# A helical minibinder against an archaeal thioredoxin-domain protein

The target is a thioredoxin domain-containing protein from an unclassified member of Candidatus Nanohaloarchaea. The sequence shown may be one domain of it.

Target sequence: MTHDIDDVGFSAPAVTENDIFEYEFEGEGTTVLAFFPGAFTSVCTEEMCEFRDSLSELNDLGAEVLGVSVDTPFSLNEFREQYNLNFKLVSDNRKEIIDQYNVRTDFLEMGFTGLAQRAIFIVNDGEVVYSQVMDDPENLPDLDDLREALKEFSE

The starting binder is a 68-residue miniprotein that meets the target with two helices.

Starting binder sequence: GEAEIIENIKQHAEDIVYIRGAAQRKADEIEAAGTLDPKLVDQLIDLLSMLVGTTTALIRFLERRRNQ

Predicted structure:
């Protein structure tokens, strides 16, 4: 499946193990980008915990996981700590990454503009090769489908 | 540096104000509905969870730096 994203790379603050640092993503290897609307909400918490619980299996399939939202690094670090998230979270507070991946959305029913639509992308060696973009923010991505897709790029 | 941290603190404070406003508007929607509509209540709970988590995040960040 062809995905129309010309440049996959970005630089943004990220958080791991209580560290906030400037992270540069170049897209080498295989990476699962998990976009989510906002930290601390019930559906986003459930999704990130599913990734946490599946991380070993995803790593065995050759993938690293990055969670991406427009929250500040402070919020993402607290979110990561509260739920023991064991993968990197990227702060797209400038909203540049959501524009780059065409997942900028408004949740006007909740009173928000300019959030990340819930979505999963596989980036393999600089190319987006898979996506799920959730039209309904209440719907979780299908991780079984993600795992099957990753098996085609497992090395 | 400190200048980037200060900018992040300012942006975070703005996020807190924005989330609080969204919660107030959701409470207004509940009033207009005239009932505790389960969907509206769940949305308000999410907004309040965001508010608590976001506020807690900055407090804990600042406490850690003060202790260094």
């Amino acid at each position: 499946m062809t995905h129309d994203i010309d440049d996959v790379g970005f630089s943004a603050p990220a958080v791991t193990e209580n560290d906030i640092f400037e992270y540069e993503f170049e897209g080498e290897g295989t990476t699962v980008l998990a976009f989510f609307p906002g930290a601390f909400t019930s559906v986003c918490t459930e999704e990130m915990c599913e990734f946490r619980d599946s991380l070993s299996e995803l790593n065995d399939l050759g993938a690293e996981v990055l969670g991406v939202s427009v929250d500040t690094p402070f919020s993402l670090n607290e979110f990561r700590e509260q739920y023991n998230l064991n993968f990197k979270l990227v702060s797209d507070n400038r909203k540049e990454i959501i524009d780059q991946y065409n997942v900028r959305t408004d949740f006007l029913e909740m009173g928000f503009t300019g959030l990340a639509q819930r979505a999963i992308f596989i980036v393999n060696d600089g190319e987006v090769v898979y996506s799920q973009v959730m039209d309904d923010p209440e719907n979780l991505p299908d991780l079984d489908d993600l795992r099957e897709a990753l098996k085609e790029f497992s090395e | 540096g400190e200048a980037e941290i200060i900018e992040n603190i300012k942006q975070h404070a703005e996020d807190i104000v924005y989330i609080r406003g969204a919660a107030q508007r959701k409470a207004d929607e509940i009033e207009a509905a005239g009932t505790l509509d389960p969907k509206l209540v769940d949305q308000l709970i999410d907004l309040l969870s965001m508010l608590v988590g976001t506020t807690t995040a900055l407090i804990r960040f600042l406490e850690r730096r003060r202790n260094q």

The site has a helical region, where the target presents Phe74 near Ser75, Glu78 and Glu81, and a stretch running from the loop residues Glu109 and Met110 into the strand residues Gly111 and Phe112. The target's Thr41 and Ser42 also meet the binder.

All structures and binding outcomes here come from computational prediction, not from measurement. Each step makes one edit to the binder and compares the result with the reference, the best design up to that point.

## Step 1: p.Lys26Arg

Lys26, in the binder's first helix, hydrogen-bonds to the backbone of the target's Glu109. In silico, the affinity of p.Lys26Arg declines relative to the reference, and the edit is dropped. Arginine keeps both the charge and the hydrogen bond, so the contacts do not explain the loss.

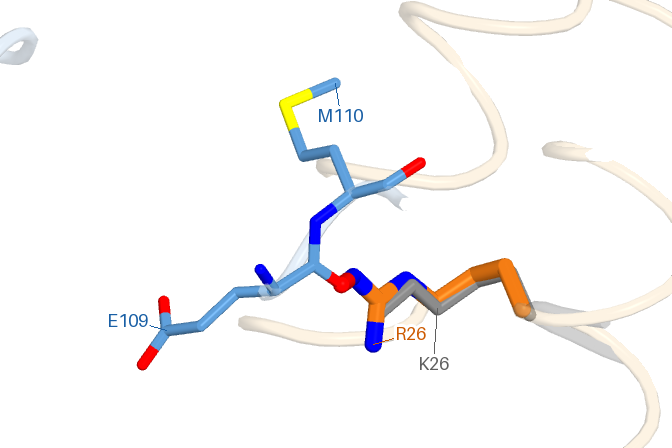
p.Lys26Arg beside Glu109 and Met110, with the old side chain in gray, the new one in orange and target residues in blue. The close-ups each come from a single predicted structure, whose polar contacts are dashed; the discussion ignores those that don't recur across predictions.

## Step 2: p.Ala57Tyr

Ala57, in the binder's second helix, rests against the target's Phe74 and Glu78. Against the reference, p.Ala57Tyr likely loses on binding by a wide margin and is discarded. The variant cannot be placed on the target with confidence. A space that suits a methyl group probably has no room for an aromatic ring.

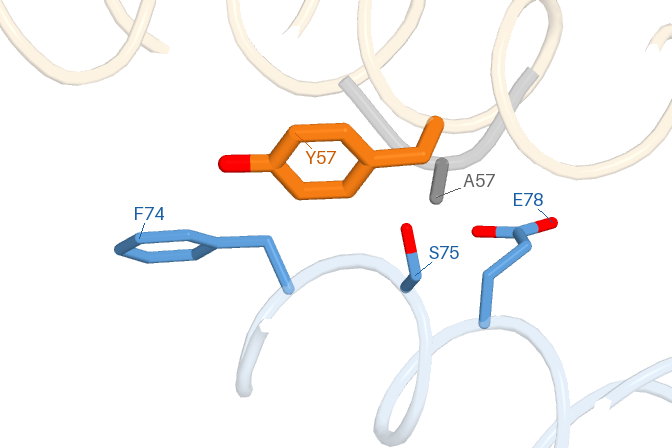
p.Ala57Tyr with the target's Phe74, Ser75 and Glu78.

## Step 3: p.Glu29Gly

Glu29, in the binder's first helix, only grazes the target's Glu109. The p.Glu29Gly variant is predicted to be about as good a binder as the reference, which stays in place. Glycine makes no lasting contact, suggesting that the glutamate neither helps nor hinders much.

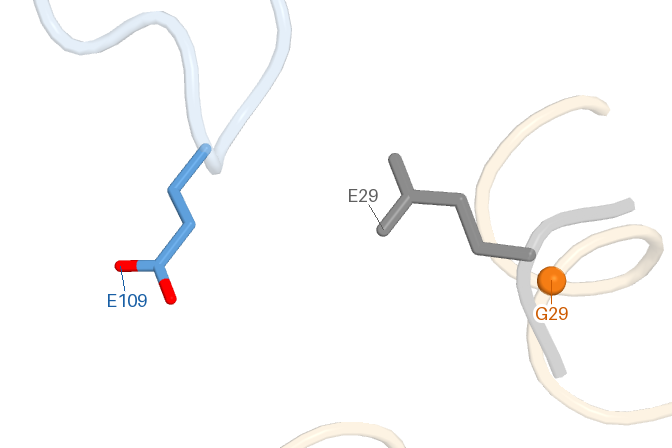
p.Glu29Gly with the target's Glu109.

## Step 4: p.Glu29Asp

This edit shortens the same binder glutamate, at the fringe of the target's Glu109, while keeping its charge. In silico, affinity is on par with the reference, and Glu29 stays. Aspartate also has no stable contact, which supports reading this position as peripheral.

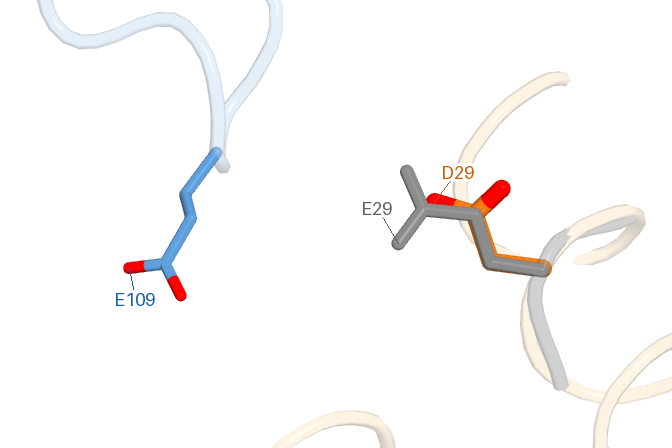
p.Glu29Asp with the target's Glu109.

## Step 5: p.Asp46Glu

Asp46, in the binder's second helix, lies against the target's Thr41 and hydrogen-bonds to both the backbone and side chain of Ser42. Against the reference, p.Asp46Glu likely ties on binding and is not adopted.

Glutamate preserves the bonds to Ser42, although the Thr41 contact goes, as does packing between the binder's Tyr18 and the target's Gly111. A carboxylate that reaches Ser42 seems to matter more than its exact length.

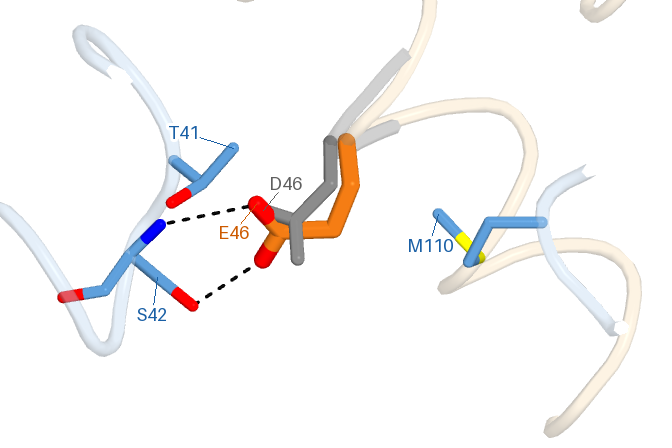
p.Asp46Glu with the target's Thr41, Ser42 and Met110.

## Step 6: p.Ala22Asn

Ala22, in the binder's first helix, just brushes the target's Met110 and Phe112. The p.Ala22Asn variant is predicted to be a better binder and becomes the reference.

Asparagine hydrogen-bonds to the backbone of Met110 and Gly111 and nestles against Gly111, while the binder's Tyr18 gives up its packing there. Glycine leaves the main chain accessible, and a short amide plausibly satisfies polar groups that alanine cannot.

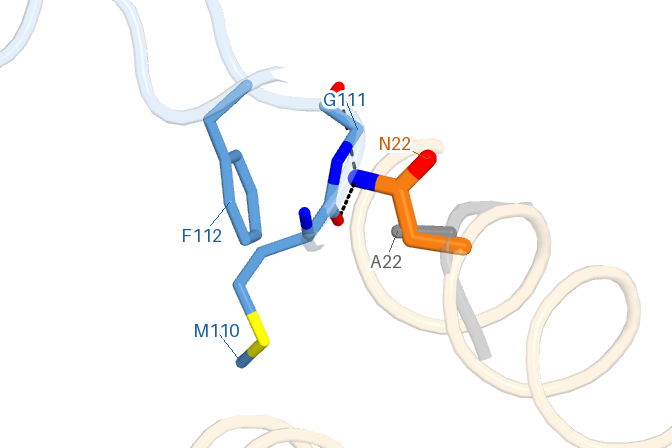
p.Ala22Asn with the target's Met110, Gly111 and Phe112.

## Step 7: p.Glu4Gln

Glu4, early in the binder's first helix, sits near the like-charged Glu22 of the target. In silico, the affinity of p.Glu4Gln roughly matches the reference, so Glu4 remains. Glutamine removes the charge pairing but finds no regular partner. Any repulsion here is probably weak, perhaps because water screens it.

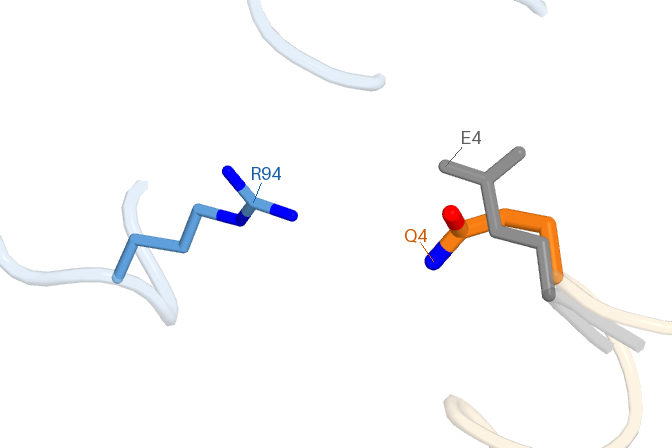
p.Glu4Gln with the target's Arg94.

## Step 8: p.Leu47Thr

Leu47, in the binder's second helix, presses against the target's Met110 and Phe112. Against the reference, p.Leu47Thr likely loses on binding and is set aside.

Threonine scarcely reaches either residue, and a new contact between the binder's Asn22 and the target's Phe112 does not compensate. The shorter, more polar side chain presumably leaves this hydrophobic patch poorly covered.

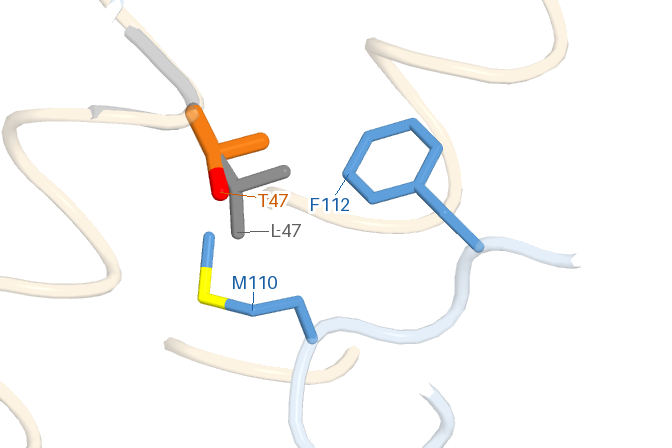
p.Leu47Thr with the target's Met110 and Phe112.

## Step 9: p.Tyr18Trp

Tyr18, in the binder's first helix, hydrogen-bonds to the backbone of the target's Gly111 and leans on Phe112. The p.Tyr18Trp variant is expected to bind about as well as the reference and is not kept.

Tryptophan retains both interactions and also touches the target's Thr113, while the binder's Asn22 gains contact with Phe112. The added surface apparently brings no net benefit.

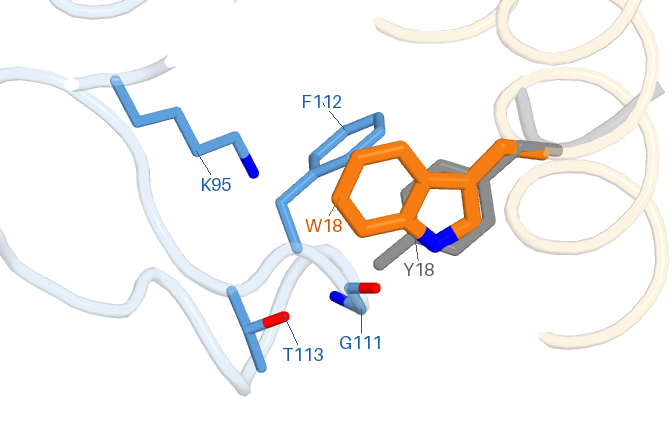
p.Tyr18Trp with the target's Lys95, Gly111, Phe112 and Thr113.

## Step 10: p.Asn22Leu

The binder's Asn22 bonds to the backbone of the target's Met110 and Gly111. In silico, affinity falls far below the reference with p.Asn22Leu, and asparagine stays.

Leucine lies against Gly111 and Phe112, but its side chain cannot form hydrogen bonds. The binder also loses the contact of Ile19 with the target's Phe112 and a hydrogen bond from Gln43 to the target's Glu109. Covering backbone polar groups without pairing them is a likely cost.

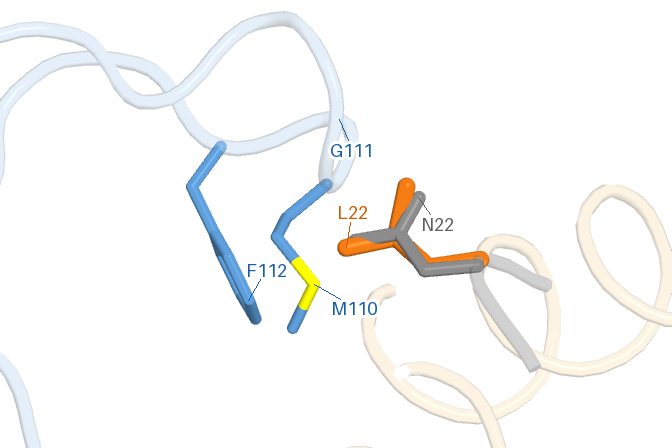
p.Asn22Leu with the target's Met110, Gly111 and Phe112.

## Step 11: p.Ala57Thr

Here the binder's Ala57, next to the target's Phe74 and Glu78, gives way to a small branched residue. Against the reference, p.Ala57Thr likely loses on binding and is rejected.

Threonine touches Phe74 and Ser75 but not Glu78. In the binder's other helix, Ile9 loses Phe74, His12 loses its packing with Ser75, and Glu4 moves away from the target's Glu22. Even modest bulk here seems to shift how the binder sits.

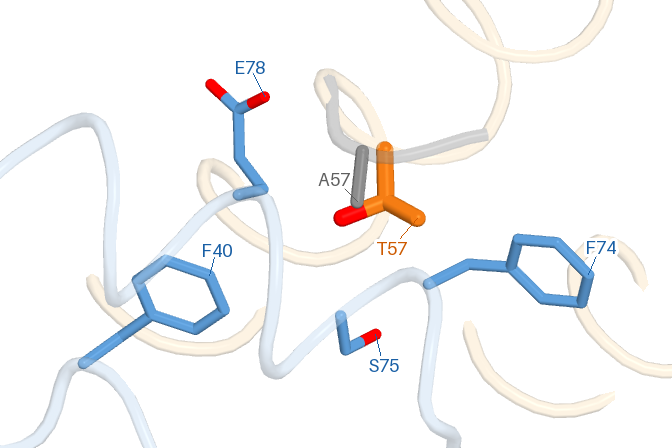
p.Ala57Thr with the target's Phe40, Phe74, Ser75 and Glu78.

## Step 12: p.Ile19Ala

Ile19, in the binder's first helix, contacts the ring of the target's Phe112. The p.Ile19Ala variant is predicted to be a worse binder than the reference, so isoleucine is retained. Alanine has no consistent contact with the target and probably leaves a gap in the nonpolar shell around that ring.

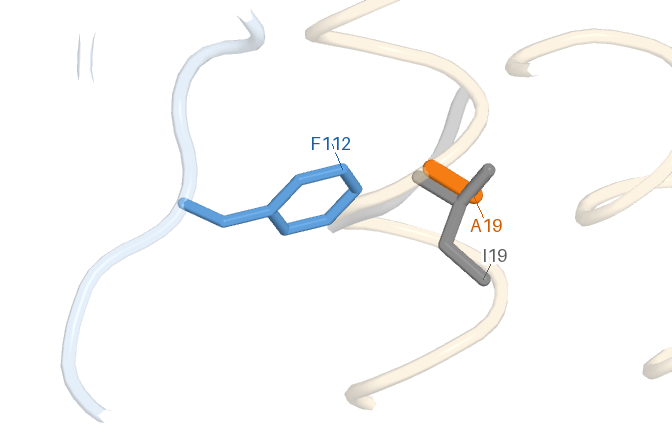
p.Ile19Ala with the target's Phe112.

## Step 13: p.Asn8Trp

Asn8, in the binder's first helix, lies against the target's Phe74. In silico, the affinity of p.Asn8Trp improves over the reference, and the edit is carried forward.

Tryptophan keeps Phe74 and extends to the target's Pro13, Ile20 and Pro73. Its broad ring likely buries a hydrophobic surface that asparagine leaves open. The binder's Glu4 also parts from the target's Glu22, though step 7 suggests that this matters little.

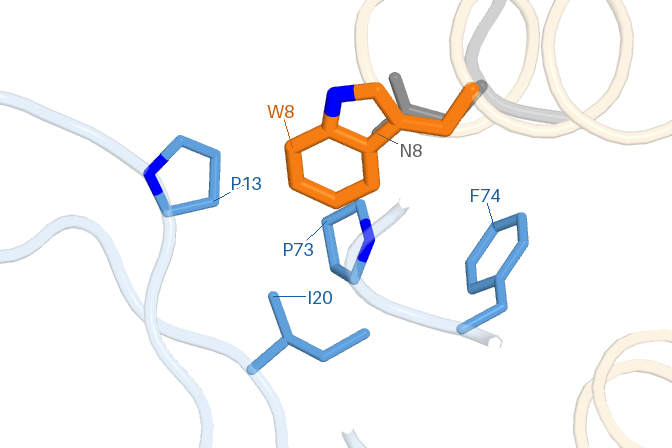
p.Asn8Trp with the target's Pro13, Ile20, Pro73 and Phe74.

## Step 14: p.Asn22Ala

With Trp8 in place, this edit restores the binder's original alanine where Asn22 bonds to the target's Met110 and Gly111. Against the reference, p.Asn22Ala likely loses on binding, and Asn22 remains.

Alanine again only skims Met110 and Phe112. The binder's Tyr18 regains packing with Gly111 but loses a hydrogen bond that it makes in the reference to the backbone of the target's Thr113. The amide's backbone bonds appear to be useful alongside Trp8 too.

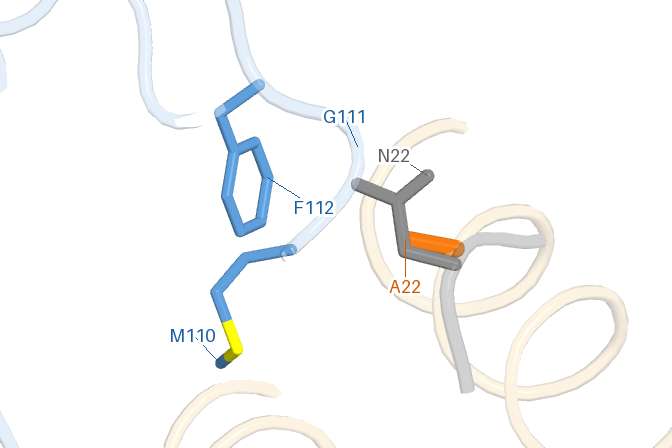
p.Asn22Ala with the target's Met110, Gly111 and Phe112.

## Step 15: p.Tyr18Leu

The binder's Tyr18 now hydrogen-bonds to the backbone of the target's Gly111 and Thr113 and rests on Phe112. The p.Tyr18Leu variant is predicted to be a better binder and takes over as the reference.

Leucine keeps only the Phe112 contact, so the contacts alone do not account for the gain. Leucine favors helices and may fit more easily than tyrosine or tryptophan, whose hydrogen bonds may do little more than replace bonds to water.

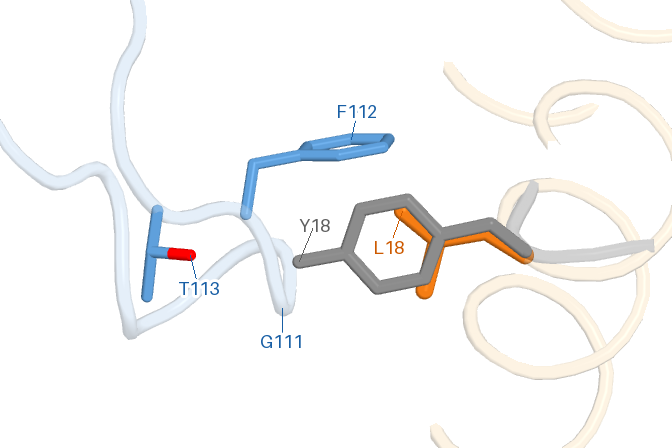
p.Tyr18Leu with the target's Gly111, Phe112 and Thr113.

## Step 16: p.Lys26Pro

The binder's Lys26 still bonds to the backbone of the target's Glu109. In silico, the affinity of p.Lys26Pro drops steeply relative to the reference, and lysine stays.

Proline makes no sustained contact, and the binder's Arg25 takes up the bond to Glu109. Proline lacks the backbone NH that a helix relies on, so distortion of the first helix may add to the cost of removing lysine.

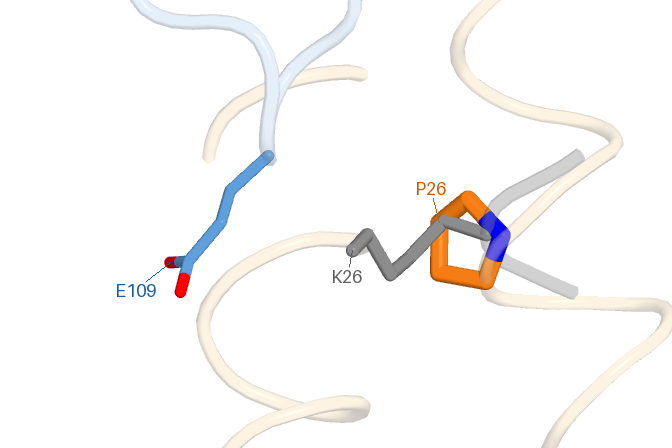
p.Lys26Pro with the target's Glu109.

## Step 17: p.Ala57Glu

This edit puts an acid in place of the binder's Ala57, which touches the target's Phe74 and Glu78. Against the reference, p.Ala57Glu likely loses heavily on binding and is discarded.

No reliable bound arrangement emerges. Crowding would fit all three substitutions tried here, and repulsion from Glu78 may compound it for glutamate.

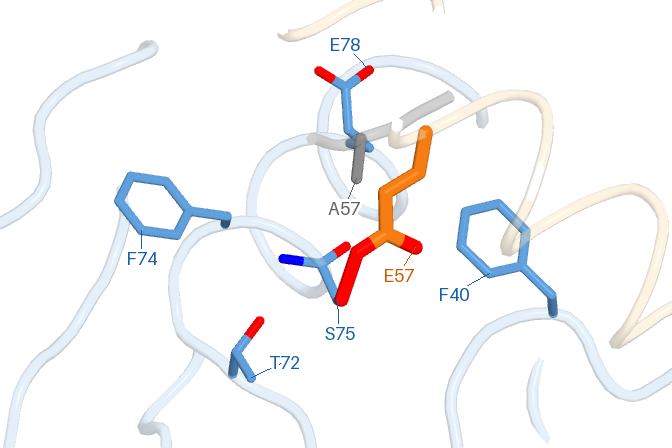
p.Ala57Glu with the target's Phe40, Thr72, Phe74, Ser75 and Glu78.

## Step 18: p.Asn22Leu

Leucine again replaces the binder's Asn22, partner of the target's Met110 and Gly111 backbone, now alongside Trp8 and Leu18. The variant is predicted to be a worse binder than the reference, though by less than in step 10, and is not kept.

Leucine once more trades hydrogen bonds for contact with Gly111 and Phe112. This time the neighboring contacts survive, which may explain the smaller penalty.

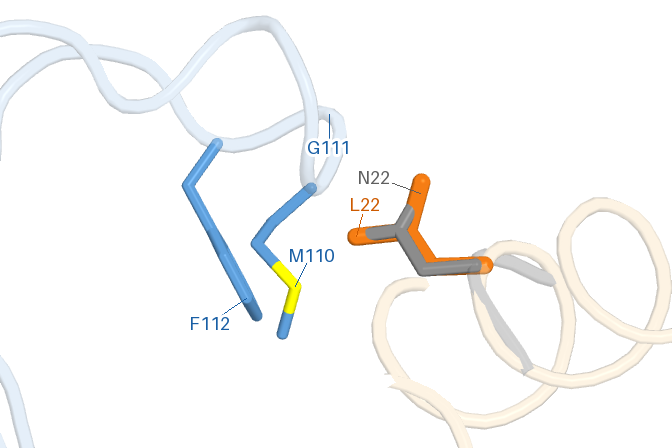
p.Asn22Leu with the target's Met110, Gly111 and Phe112.

## Step 19: p.Gln43Leu

Gln43, in the binder's second helix, hydrogen-bonds to the target's Glu109 and lies along Met110. In silico, the affinity of p.Gln43Leu declines relative to the reference, which is unchanged.

Leucine touches both residues but forfeits the hydrogen bond, and a new salt bridge between the binder's Glu7 and the target's Arg94 does not offset the loss. Glutamine probably suits this spot because it can serve both a charged and a nonpolar neighbor.

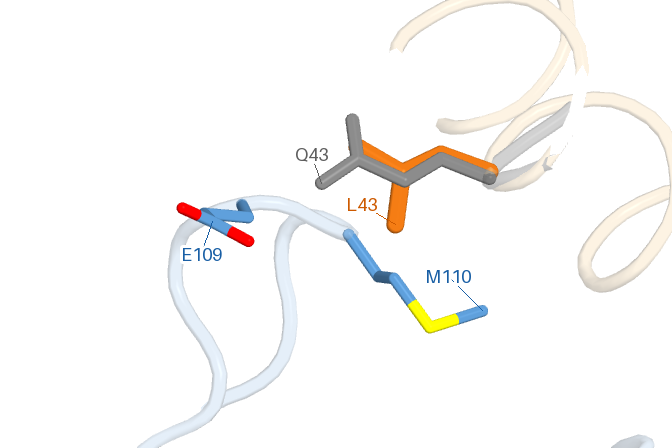
p.Gln43Leu with the target's Glu109 and Met110.

## The resulting design

The best design overall comes from step 15 and carries p.Asn8Trp + p.Tyr18Leu + p.Ala22Asn. It is predicted to bind far better than the starting binder, and its interface is modelled with confidence.

Final binder sequence: GEAEIIEWIKQHAEDIVLIRGNAQRKADEIEAAGTLDPKLVDQLIDLLSMLVGTTTALIRFLERRRNQ

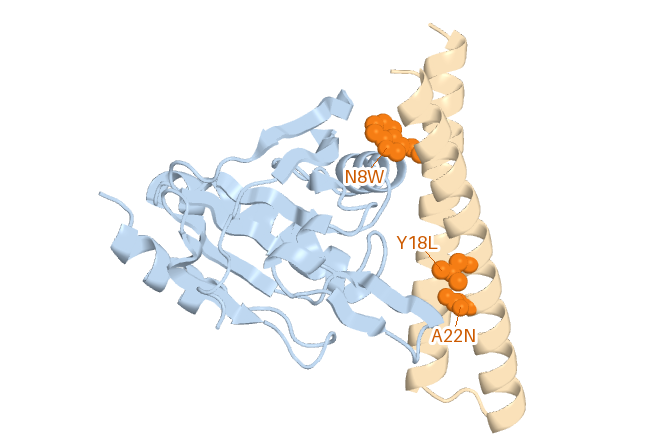
The final complex, with the target in pale blue, the binder in pale orange and side chains that differ from the start as orange spheres.

## What this target wants from a binder

The predictions favor hydrophobic cover for two target phenylalanines. Near Phe74, they favor a broad aromatic at binder position 8, reaching the target's Pro13, Ile20 and Pro73, and a residue as small as alanine at 57. Around Phe112, they favor aliphatic side chains: the binder's Leu18, Ile19 and Leu47.

Along the target's Glu109 to Gly111, they favor polar partners: asparagine at binder position 22, lysine at 26 and glutamine at 43. Either acid at 46 serves the target's Ser42, while 4 and 29 tolerate the changes tried.

Other contacts persist without being tested. The binder's Ile9, His12, Leu58 and Phe61 surround the target's Phe74, with His12 also bonding to Thr72, and its Met50 meets Thr41 and Phe112. The binder's Lys39, Arg60 and Arg64 form salt bridges with the target's Glu109, Glu78 and Glu81, respectively.

The predictions disfavor added bulk at binder position 57, shorter side chains at 19 and 47, nonpolar replacements at 22 and 43, and arginine or especially proline at 26. They also caution against valuing every hydrogen bond alike, since those at position 22 appear to help while those at 18 can be given up.